# A helical minibinder against a bacterial pyrophosphohydrolase

The starting design is an 80-residue minibinder that rests its first and third helices against a largely helical site on a bacterial protein of the nucleoside triphosphate pyrophosphohydrolase family.

Target, possibly one domain of the protein: MDLKQIQKRIFENKLTKGFNIDNVEKEFCFLMGEVSEAFDAYNKKQGTLGSELADIAIYLLGLSEMLGINLSEEIQKKILVNENREYVKVHGANVKK

Starting binder: SRERRKKRRRRAHKARAIDRVLAALYAGDRPRALRIVDDAARRGDELVAAEGDDANSRSARPSLRFFFSSLRVFALNFNQ

Predicted structure:
């Protein structure tokens, strides 16, 4: 299942369960909450960190769908930008080399 | 389990704070929203202290403080 399909599946589950589908500010607040839960799991060194990181991703993908953003496409574009920036920074800082 | 009940209580505490903060912000009452955050942060510290003095309970305090600090910044920058 690709990331676009996962994003839609997450949103459809929110619809089915009657979860928040339209209050963007609230969803940002819940995302902050999930980050804090992951930090707690990391500090406790428990085997639940992977599950907490998944919760962060689920909220982020759900938020993306709420905003009409294809996060997979944005990630792919950003990866390319970041790879080219590192190459350009090396040239810009050390062009004479 | 006992650890799952603690996690649920912390999650419920955060969810209540989010609802109350947003209600205040939507009403245009940023001072009240900030008071709600500060009060919820204190209650969060009390909630963790009541859970006991073990390493798991002590490690939860910085994560709750991180959340309420972030919520405070959110409230300060909320655009009416």
């Amino acid at each position: 299942m690709d990331l676009k399909q996962i994003q839609k599946r997450i949103f459809e589950n929110k619809l089915t369960k009657g979860f928040n589908i339209d209050n963007v500010e609230k969803e940002f607040c819940f995302l902050m909450g999930e980050v804090s839960e992951a930090f707690d799991a990391y500090n406790k060194k428990q085997g639940t960190l992977g599950s907490e990181l998944a919760d962060i991703a689920i909220y982020l993908l759900g938020l993306s769908e709420m905003l009409g953003i294809n996060l997979s496409e944005e990630i792919q574009k950003k990866i390319l930008v970041n790879e080219n920036r590192e190459y350009v920074k090396v040239h810009g800082a050390n062009v004479k080399k | 389990s006992r650890e799952r009940r603690k996690k649920r209580r912390r999650r419920a505490h955060k969810a209540r704070a989010i609802d109350r903060v947003l209600a205040a912000l939507y009403a245009g009452d940023r001072p009240r929203a900030l008071r709600i955050v500060d009060d919820a942060a204190r209650r969060g510290d009390e909630l963790v202290a009541a859970e006991g003095d073990d390493a798991n309970s002590r490690s939860a305090r910085p994560s709750l403080r991180f959340f309420f600090s972030s919520l405070r910044v959110f409230a300060l920058n909320f655009n009416q």

On binder helix 1, Lys7, Arg10, Arg11 and Lys14 face an acidic patch formed by target Glu34, Glu37, Asp40, Glu52 and Asp55. Further along, binder Ile18, Asp19, Leu22 and Tyr26 meet the target between Asn23 and Phe30. Helix 3 presents a row of phenylalanines to the surface around target Met32.

Nothing here is measured: every structure and every effect on binding is a model's prediction. Each mutant is made from, and compared with, the best design so far, called the template.

## 1. Leu22→Asn

Leu22, in binder helix 1, lies against target Glu25 and Lys26. The predicted change in binding with asparagine is a large decrease, and leucine stays. The model cannot place the mutant reliably. Leucine probably covers the hydrocarbon stems of these charged residues, a task ill suited to a polar amide.

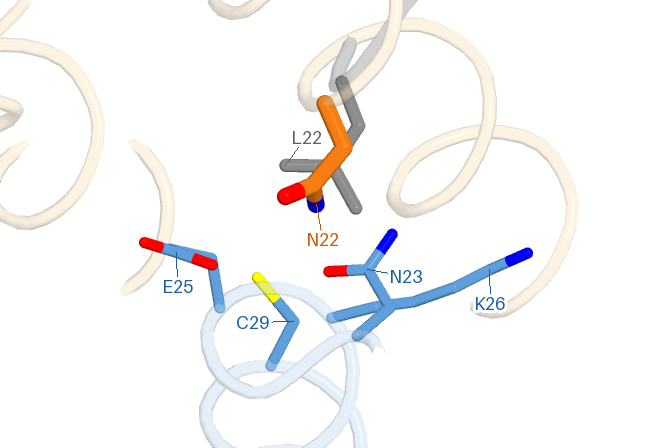
Leu22→Asn, with the old side chain in gray, the new in orange, and target Asn23, Glu25, Lys26 and Cys29 in blue. Throughout, dashed lines are the polar contacts of just the one model drawn; the description keeps to bonds found in a majority of the models.

## 2. Asn56→Lys

Asn56 sits in a binder loop, touching target Lys44. Judged against the template, the computed effect of lysine is about neutral, and it is not adopted. The new side chain also touches Lys44, which suggests a peripheral contact tolerant even of like charge.

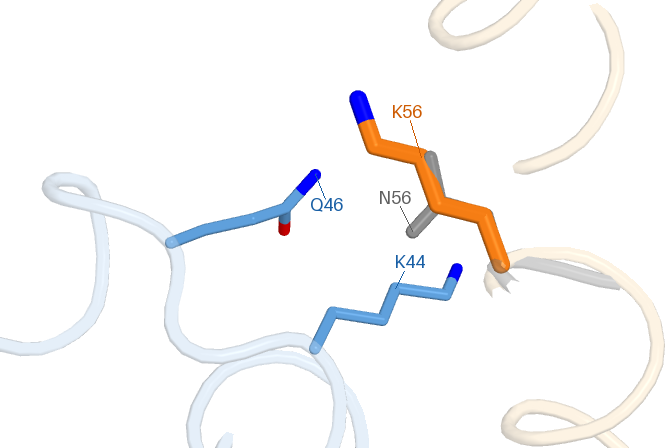
Asn56→Lys beside target Lys44 and Gln46.

## 3. Leu71→Glu

Leu71, in binder helix 3, only grazes target Cys29 and Met32. The model's verdict on glutamate is greatly reduced binding, and the template stands. No dependable pose emerges. The carboxylate may be costly to bury among nonpolar groups, whether the target's or the binder's own.

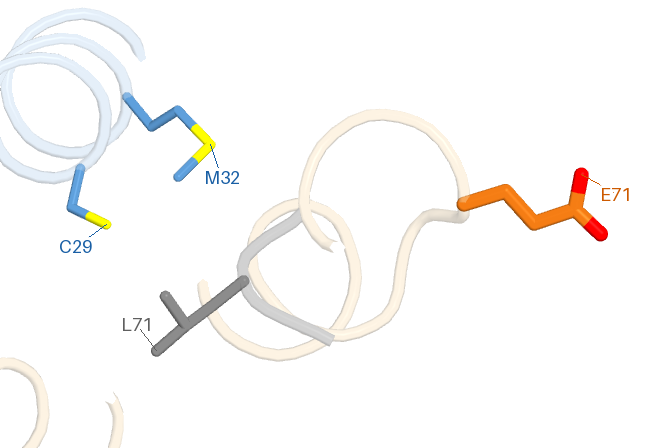
Leu71→Glu near target Cys29 and Met32, with the mutant laid onto the template's pose.

## 4. Tyr26→Arg

Tyr26, in binder helix 1, hydrogen-bonds to target Asn23 and Glu25. Predicted binding decreases with arginine, so tyrosine is kept. Arginine preserves the bond to Asn23 and forms a salt bridge with Glu25, while binder Arg11 loses its bridge to target Asp55. The new ion pair may not repay that loss and the cost of ordering a flexible side chain.

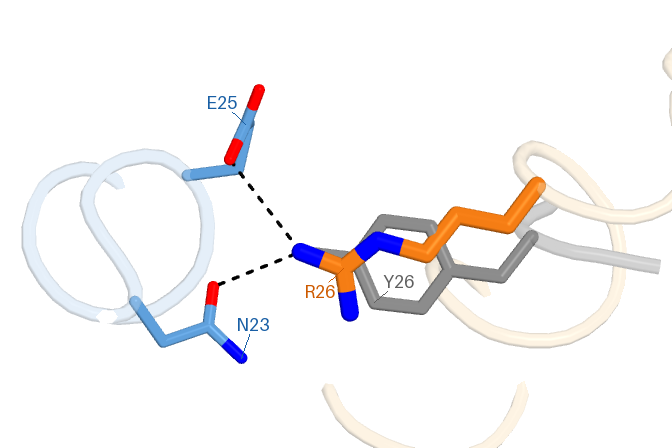
Tyr26→Arg with target Asn23 and Glu25.

## 5. Tyr26→Phe

This mutation removes only the hydroxyl of the tyrosine that bonds to target Asn23 and Glu25. The modelled effect on binding is a reduction, and the template is unchanged. The ring rests on Glu25 and binder Leu22 gains contact with target Cys29, but the hydrogen bonds are gone. Taken with the arginine mutant, this suggests a need for a polar group held on a rigid ring.

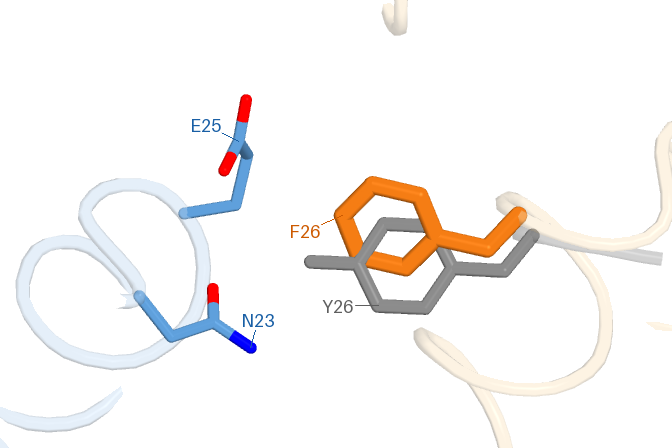
Tyr26→Phe with target Asn23 and Glu25.

## 6. Ile18→Tyr

Ile18, in binder helix 1, nestles against target Cys29 and Phe30. The computed verdict on tyrosine is much weaker binding, and isoleucine remains. The mutant has no trustworthy placement. A long ring with a polar tip plausibly overfills a space suited to a compact aliphatic group.

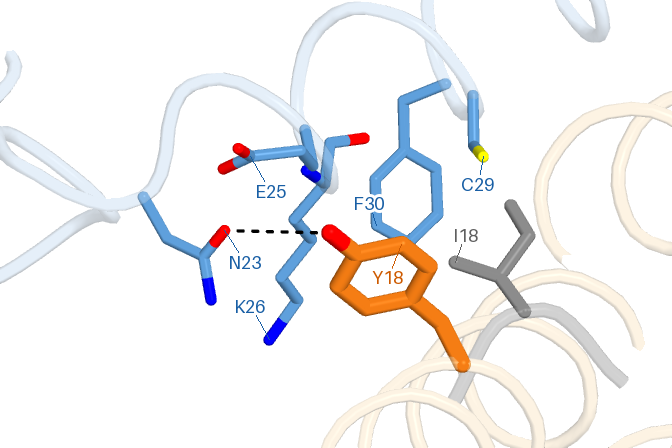
Ile18→Tyr among target Asn23, Glu25, Lys26, Cys29 and Phe30.

## 7. Ser70→Leu

Ser70, in binder helix 3, just brushes target Met32. With leucine there is essentially no predicted change in binding, and serine is retained. Leucine settles against Met32 and binder Ser59 reaches target Lys44, but binder Arg10 and Arg11 lose their salt bridges to target Asp40 and Asp55, respectively. The gains and losses may cancel.

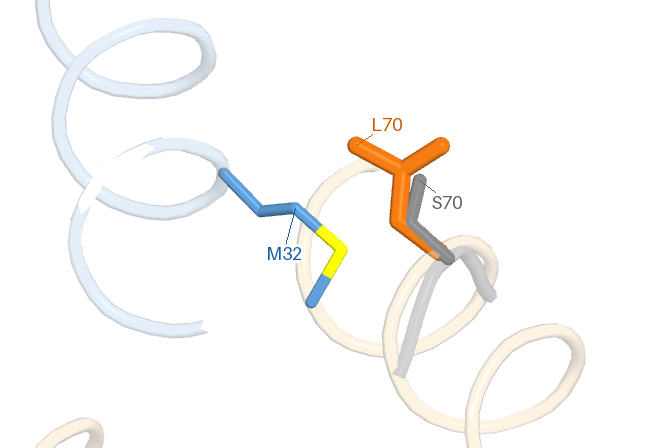
Ser70→Leu next to target Met32.

## 8. Phe74→Tyr

Phe74, in binder helix 3, contacts target Glu25, Cys29 and Met32. The predicted effect of tyrosine on binding is a large reduction, and the mutation is dropped. The model finds no convincing pose. Since only a hydroxyl is added, crowding or burial of an unpartnered polar group is a likely cause.

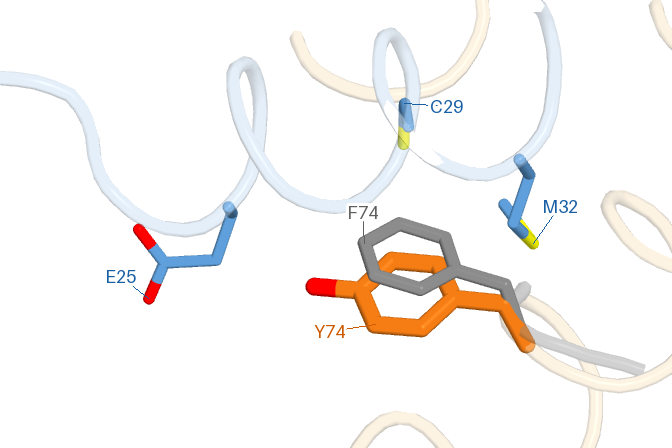
Phe74→Tyr with target Glu25, Cys29 and Met32.

## 9. Phe74→Leu

Leucine now replaces the ring that meets target Glu25, Cys29 and Met32. The model's verdict is reduced binding, and the template stands. The pose is again uncertain. Hydrophobicity alone seems insufficient here, and leucine may fill the space less well than phenylalanine.

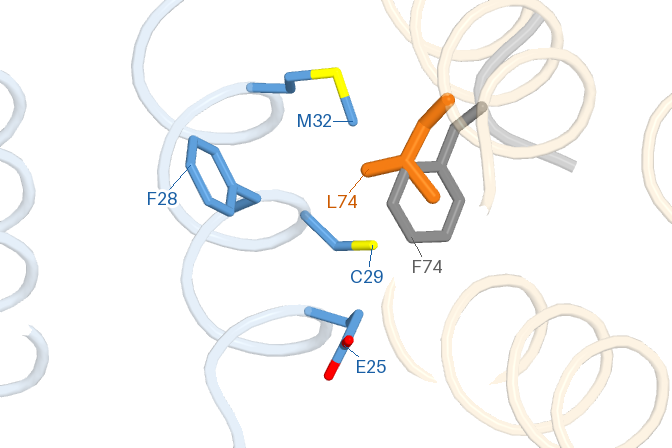
Phe74→Leu with target Glu25, Phe28, Cys29 and Met32.

## 10. Arg10→Asp + Phe74→Tyr

Arg10, in binder helix 1, pairs with target Asp40 but lies near the like charge of target Lys44. Its reversal is combined with tyrosine in place of Phe74, which touches target Glu25, Cys29 and Met32. Predicted binding decreases, and neither mutation is kept. The fall is smaller than with Phe74→Tyr alone, so aspartate may compensate somewhat, but there is no reliable pose to show how.

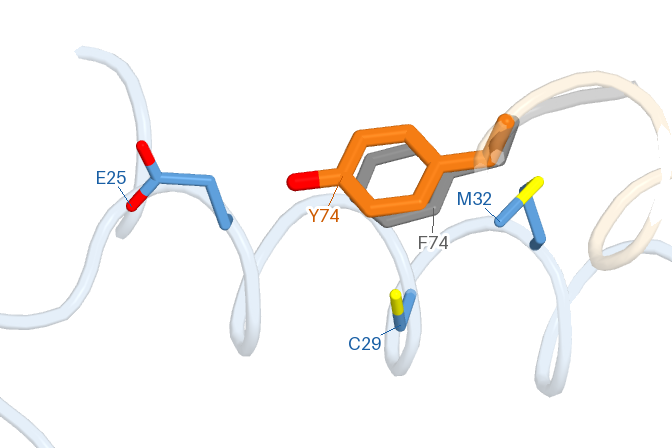
The Phe74→Tyr mutation of this pair, with target Glu25, Cys29 and Met32.

## 11. Leu71→Val

Binder Leu71, at the fringe of target Cys29 and Met32, becomes a smaller, β-branched residue. The computed effect on binding is a reduction, so leucine stays. The complex is not confidently modelled. That valine and glutamate both do harm at so light a contact hints that leucine supports the binder's own fold.

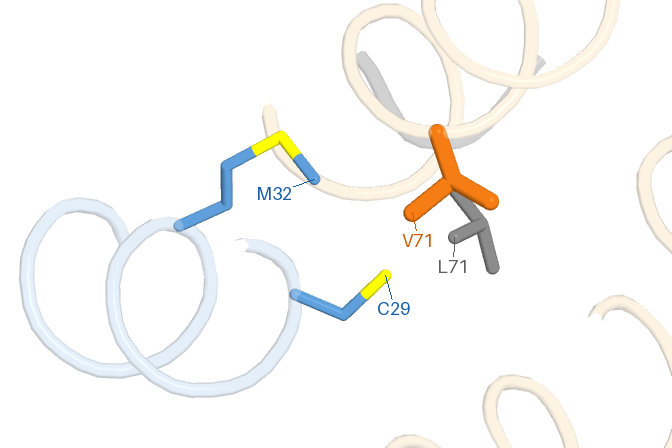
Leu71→Val near target Cys29 and Met32.

## 12. Leu22→Asp

Aspartate replaces the binder leucine covering target Glu25 and Lys26. The predicted verdict is sharply reduced binding, and the template is kept. No credible pose results. Like asparagine, aspartate presumably forfeits nonpolar contact, and it may also repel Glu25.

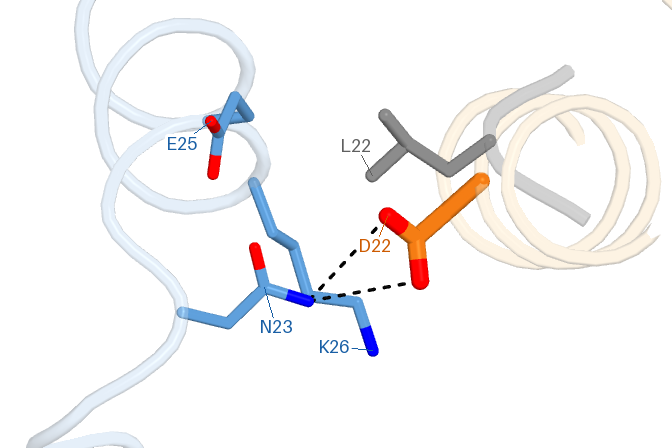
Leu22→Asp with target Asn23, Glu25 and Lys26.

## 13. Ile18→Pro

Proline takes the place of the binder isoleucine lying on target Cys29 and Phe30. The modelled change in binding is a large decrease, and proline is discarded. The mutant cannot be placed with confidence. Lacking a backbone NH, proline probably distorts helix 1 as well as giving up isoleucine's fit.

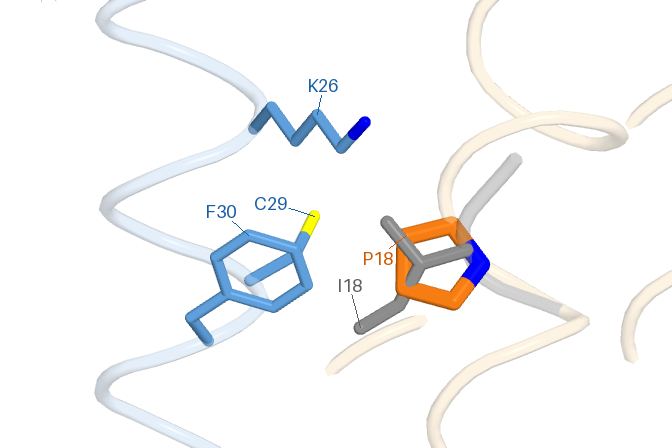
Ile18→Pro with target Lys26, Cys29 and Phe30.

## 14. Ser63→Gly

Ser63, in binder helix 3, rests against target Asp40. The predicted effect of glycine on binding is an improvement, and this mutant becomes the template. The backbone at position 63 now hydrogen-bonds to Asp40, perhaps because removing the side chain permits a closer approach.

Other contacts rearrange. Binder Arg10 trades target Asp40 for Glu37 and escapes the like charge of target Lys44, although binder Arg61 now approaches that lysine. Binder Lys7 gains a salt bridge to target Asp55.

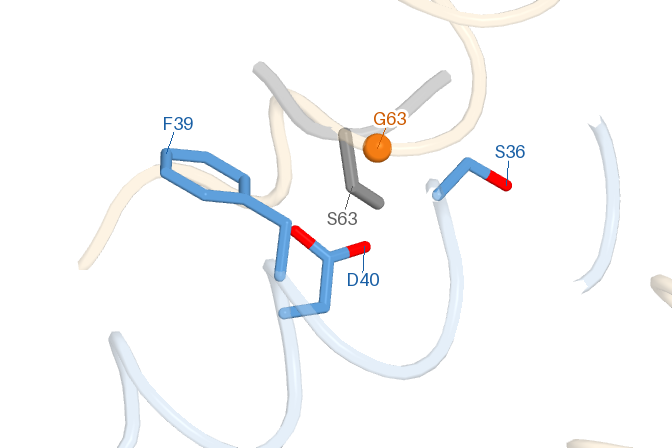
Ser63→Gly with target Ser36, Phe39 and Asp40.

## 15. Gly63→Tyr

Binder Gly63, whose backbone bonds to target Asp40, receives an aromatic side chain. The computed verdict is greatly reduced binding, and glycine stays. No secure pose is found, as might happen if the ring has no room between the helices.

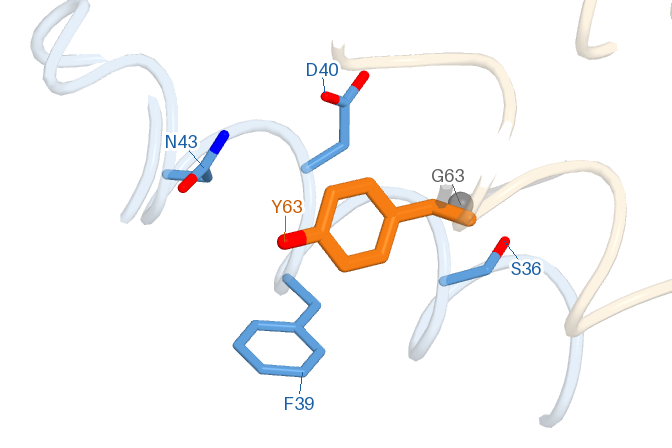
Gly63→Tyr with target Ser36, Phe39, Asp40 and Asn43.

## 16. Lys14→Arg

In the template, Lys14 of helix 1 lies on target Gly33, hydrogen-bonds to its backbone and to target Ser36, and pairs with target Glu37. Predicted binding increases with arginine, which joins Gly63 in the template. Arg14 gives up those hydrogen bonds but lies across Gly33 and Glu37 and forms salt bridges with target Glu34 and Glu37. Its broad guanidinium group probably spans neighbouring carboxylates better than lysine's amine.

Among other shifts, binder Arg61 gains a hydrogen bond to target Gln46, and binder Phe78 leaves target Glu25.

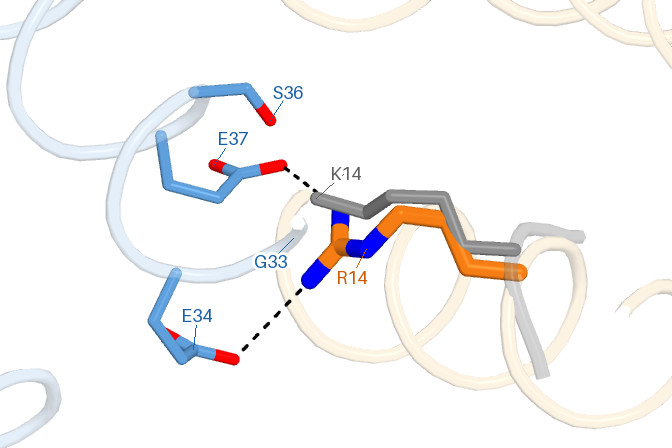
Lys14→Arg with target Gly33, Glu34, Ser36 and Glu37.

## 17. Asn56→Thr

In the present template, loop residue Asn56 has no persistent contact with the target. The modelled effect of threonine is roughly neutral, and asparagine is retained. Threonine finds no steady partner either. As with lysine, the side chain here appears to matter little.

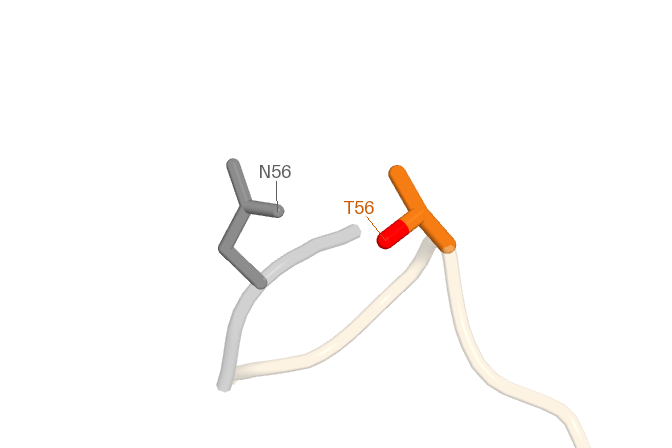
Asn56→Thr, with the old binder laid onto the new pose and no target residue near enough to draw.

## 18. Gly63→Ala

Alanine adds a methyl group where the binder backbone bonds to target Asp40. The model's verdict is much weaker binding, so glycine remains. Alanine touches Asp40 without the backbone hydrogen bond. Binder Arg10 returns to target Asp40 and Lys44, and binder Lys7 loses its salt bridge to target Glu34. The partial return to the serine arrangement suggests that even a small side chain obstructs the approach glycine allows.

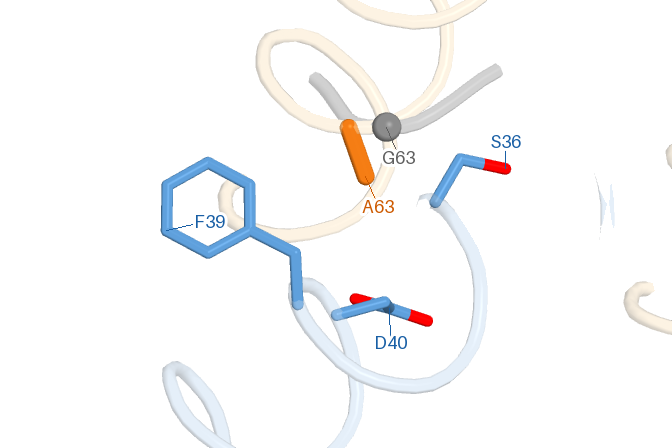
Gly63→Ala with target Ser36, Phe39 and Asp40.

## 19. Leu64→Phe + Phe74→Ile

Both positions lie in binder helix 3. Leu64 scarcely reaches target Asp40, and in this template Phe74 rests on target Glu25. The predicted change in binding is an increase, and both mutations are carried forward. Phe64 makes a backbone hydrogen bond to Asp40, and Ile74 sits against target Met32. Binder Lys7 loses contact with target Glu34 and Glu37, and binder Arg61 loses its bond to target Gln46. Helix 3 may be better seated, but neither mutation is tested alone, so neither can take the credit.

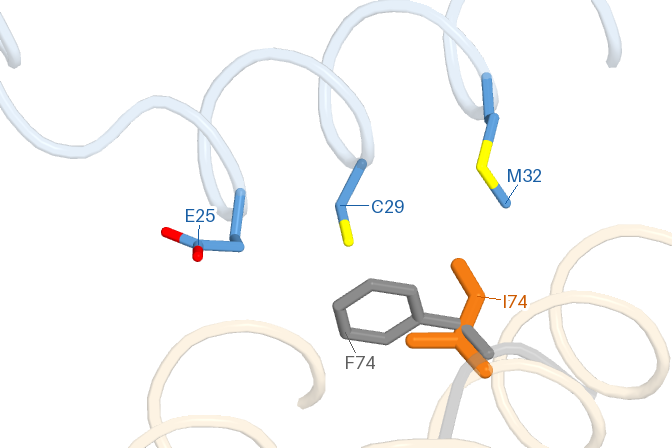
The Phe74→Ile mutation of this pair, with target Glu25, Cys29 and Met32.

## The resulting design

The best design carries Lys14→Arg + Ser63→Gly + Leu64→Phe + Phe74→Ile. It is predicted to bind far better than the starting design, and its interface is modelled with confidence.

Final binder: SRERRKKRRRRAHRARAIDRVLAALYAGDRPRALRIVDDAARRGDELVAAEGDDANSRSARPGFRFFFSSLRVIALNFNQ

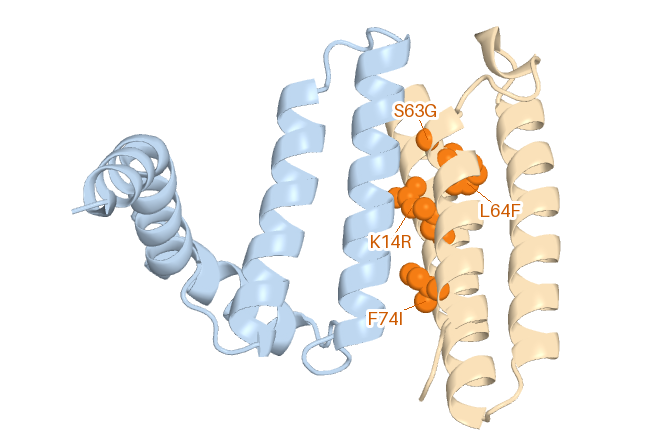
The whole final complex, with the target in pale blue, the binder in pale orange, and side chains that differ from the start as orange spheres.

## What this target wants from a binder

On helix 1, the predictions favor positive charge facing target Glu34, Glu37, Glu52 and Asp55. Binder Lys7, Arg10, Arg11 and Arg14 supply it, with arginine preferred to lysine at position 14. Further along they favor aliphatic Ile18 and Leu22 against the target's Glu25 to Phe30 stretch, and Tyr26 with its hydroxyl available to target Asn23 and Glu25. Binder Asp19 pairs with target Lys26, though its contribution is untested.

On helix 3, they favor glycine at position 63, with the backbone bonding to target Asp40, and nonpolar Phe67 and Ile74 against target Met32. Ile74 is supported only in company with Phe64. Leucine is preferred at binder position 71 despite its slight contact, whereas positions 56 and 70 tolerate the mutations tried.

In the binder, the predictions argue against a side chain at 63, tyrosine or proline at 18, short polar or acidic residues at 22, arginine or phenylalanine at 26, glutamate or valine at 71, and tyrosine or leucine at 74.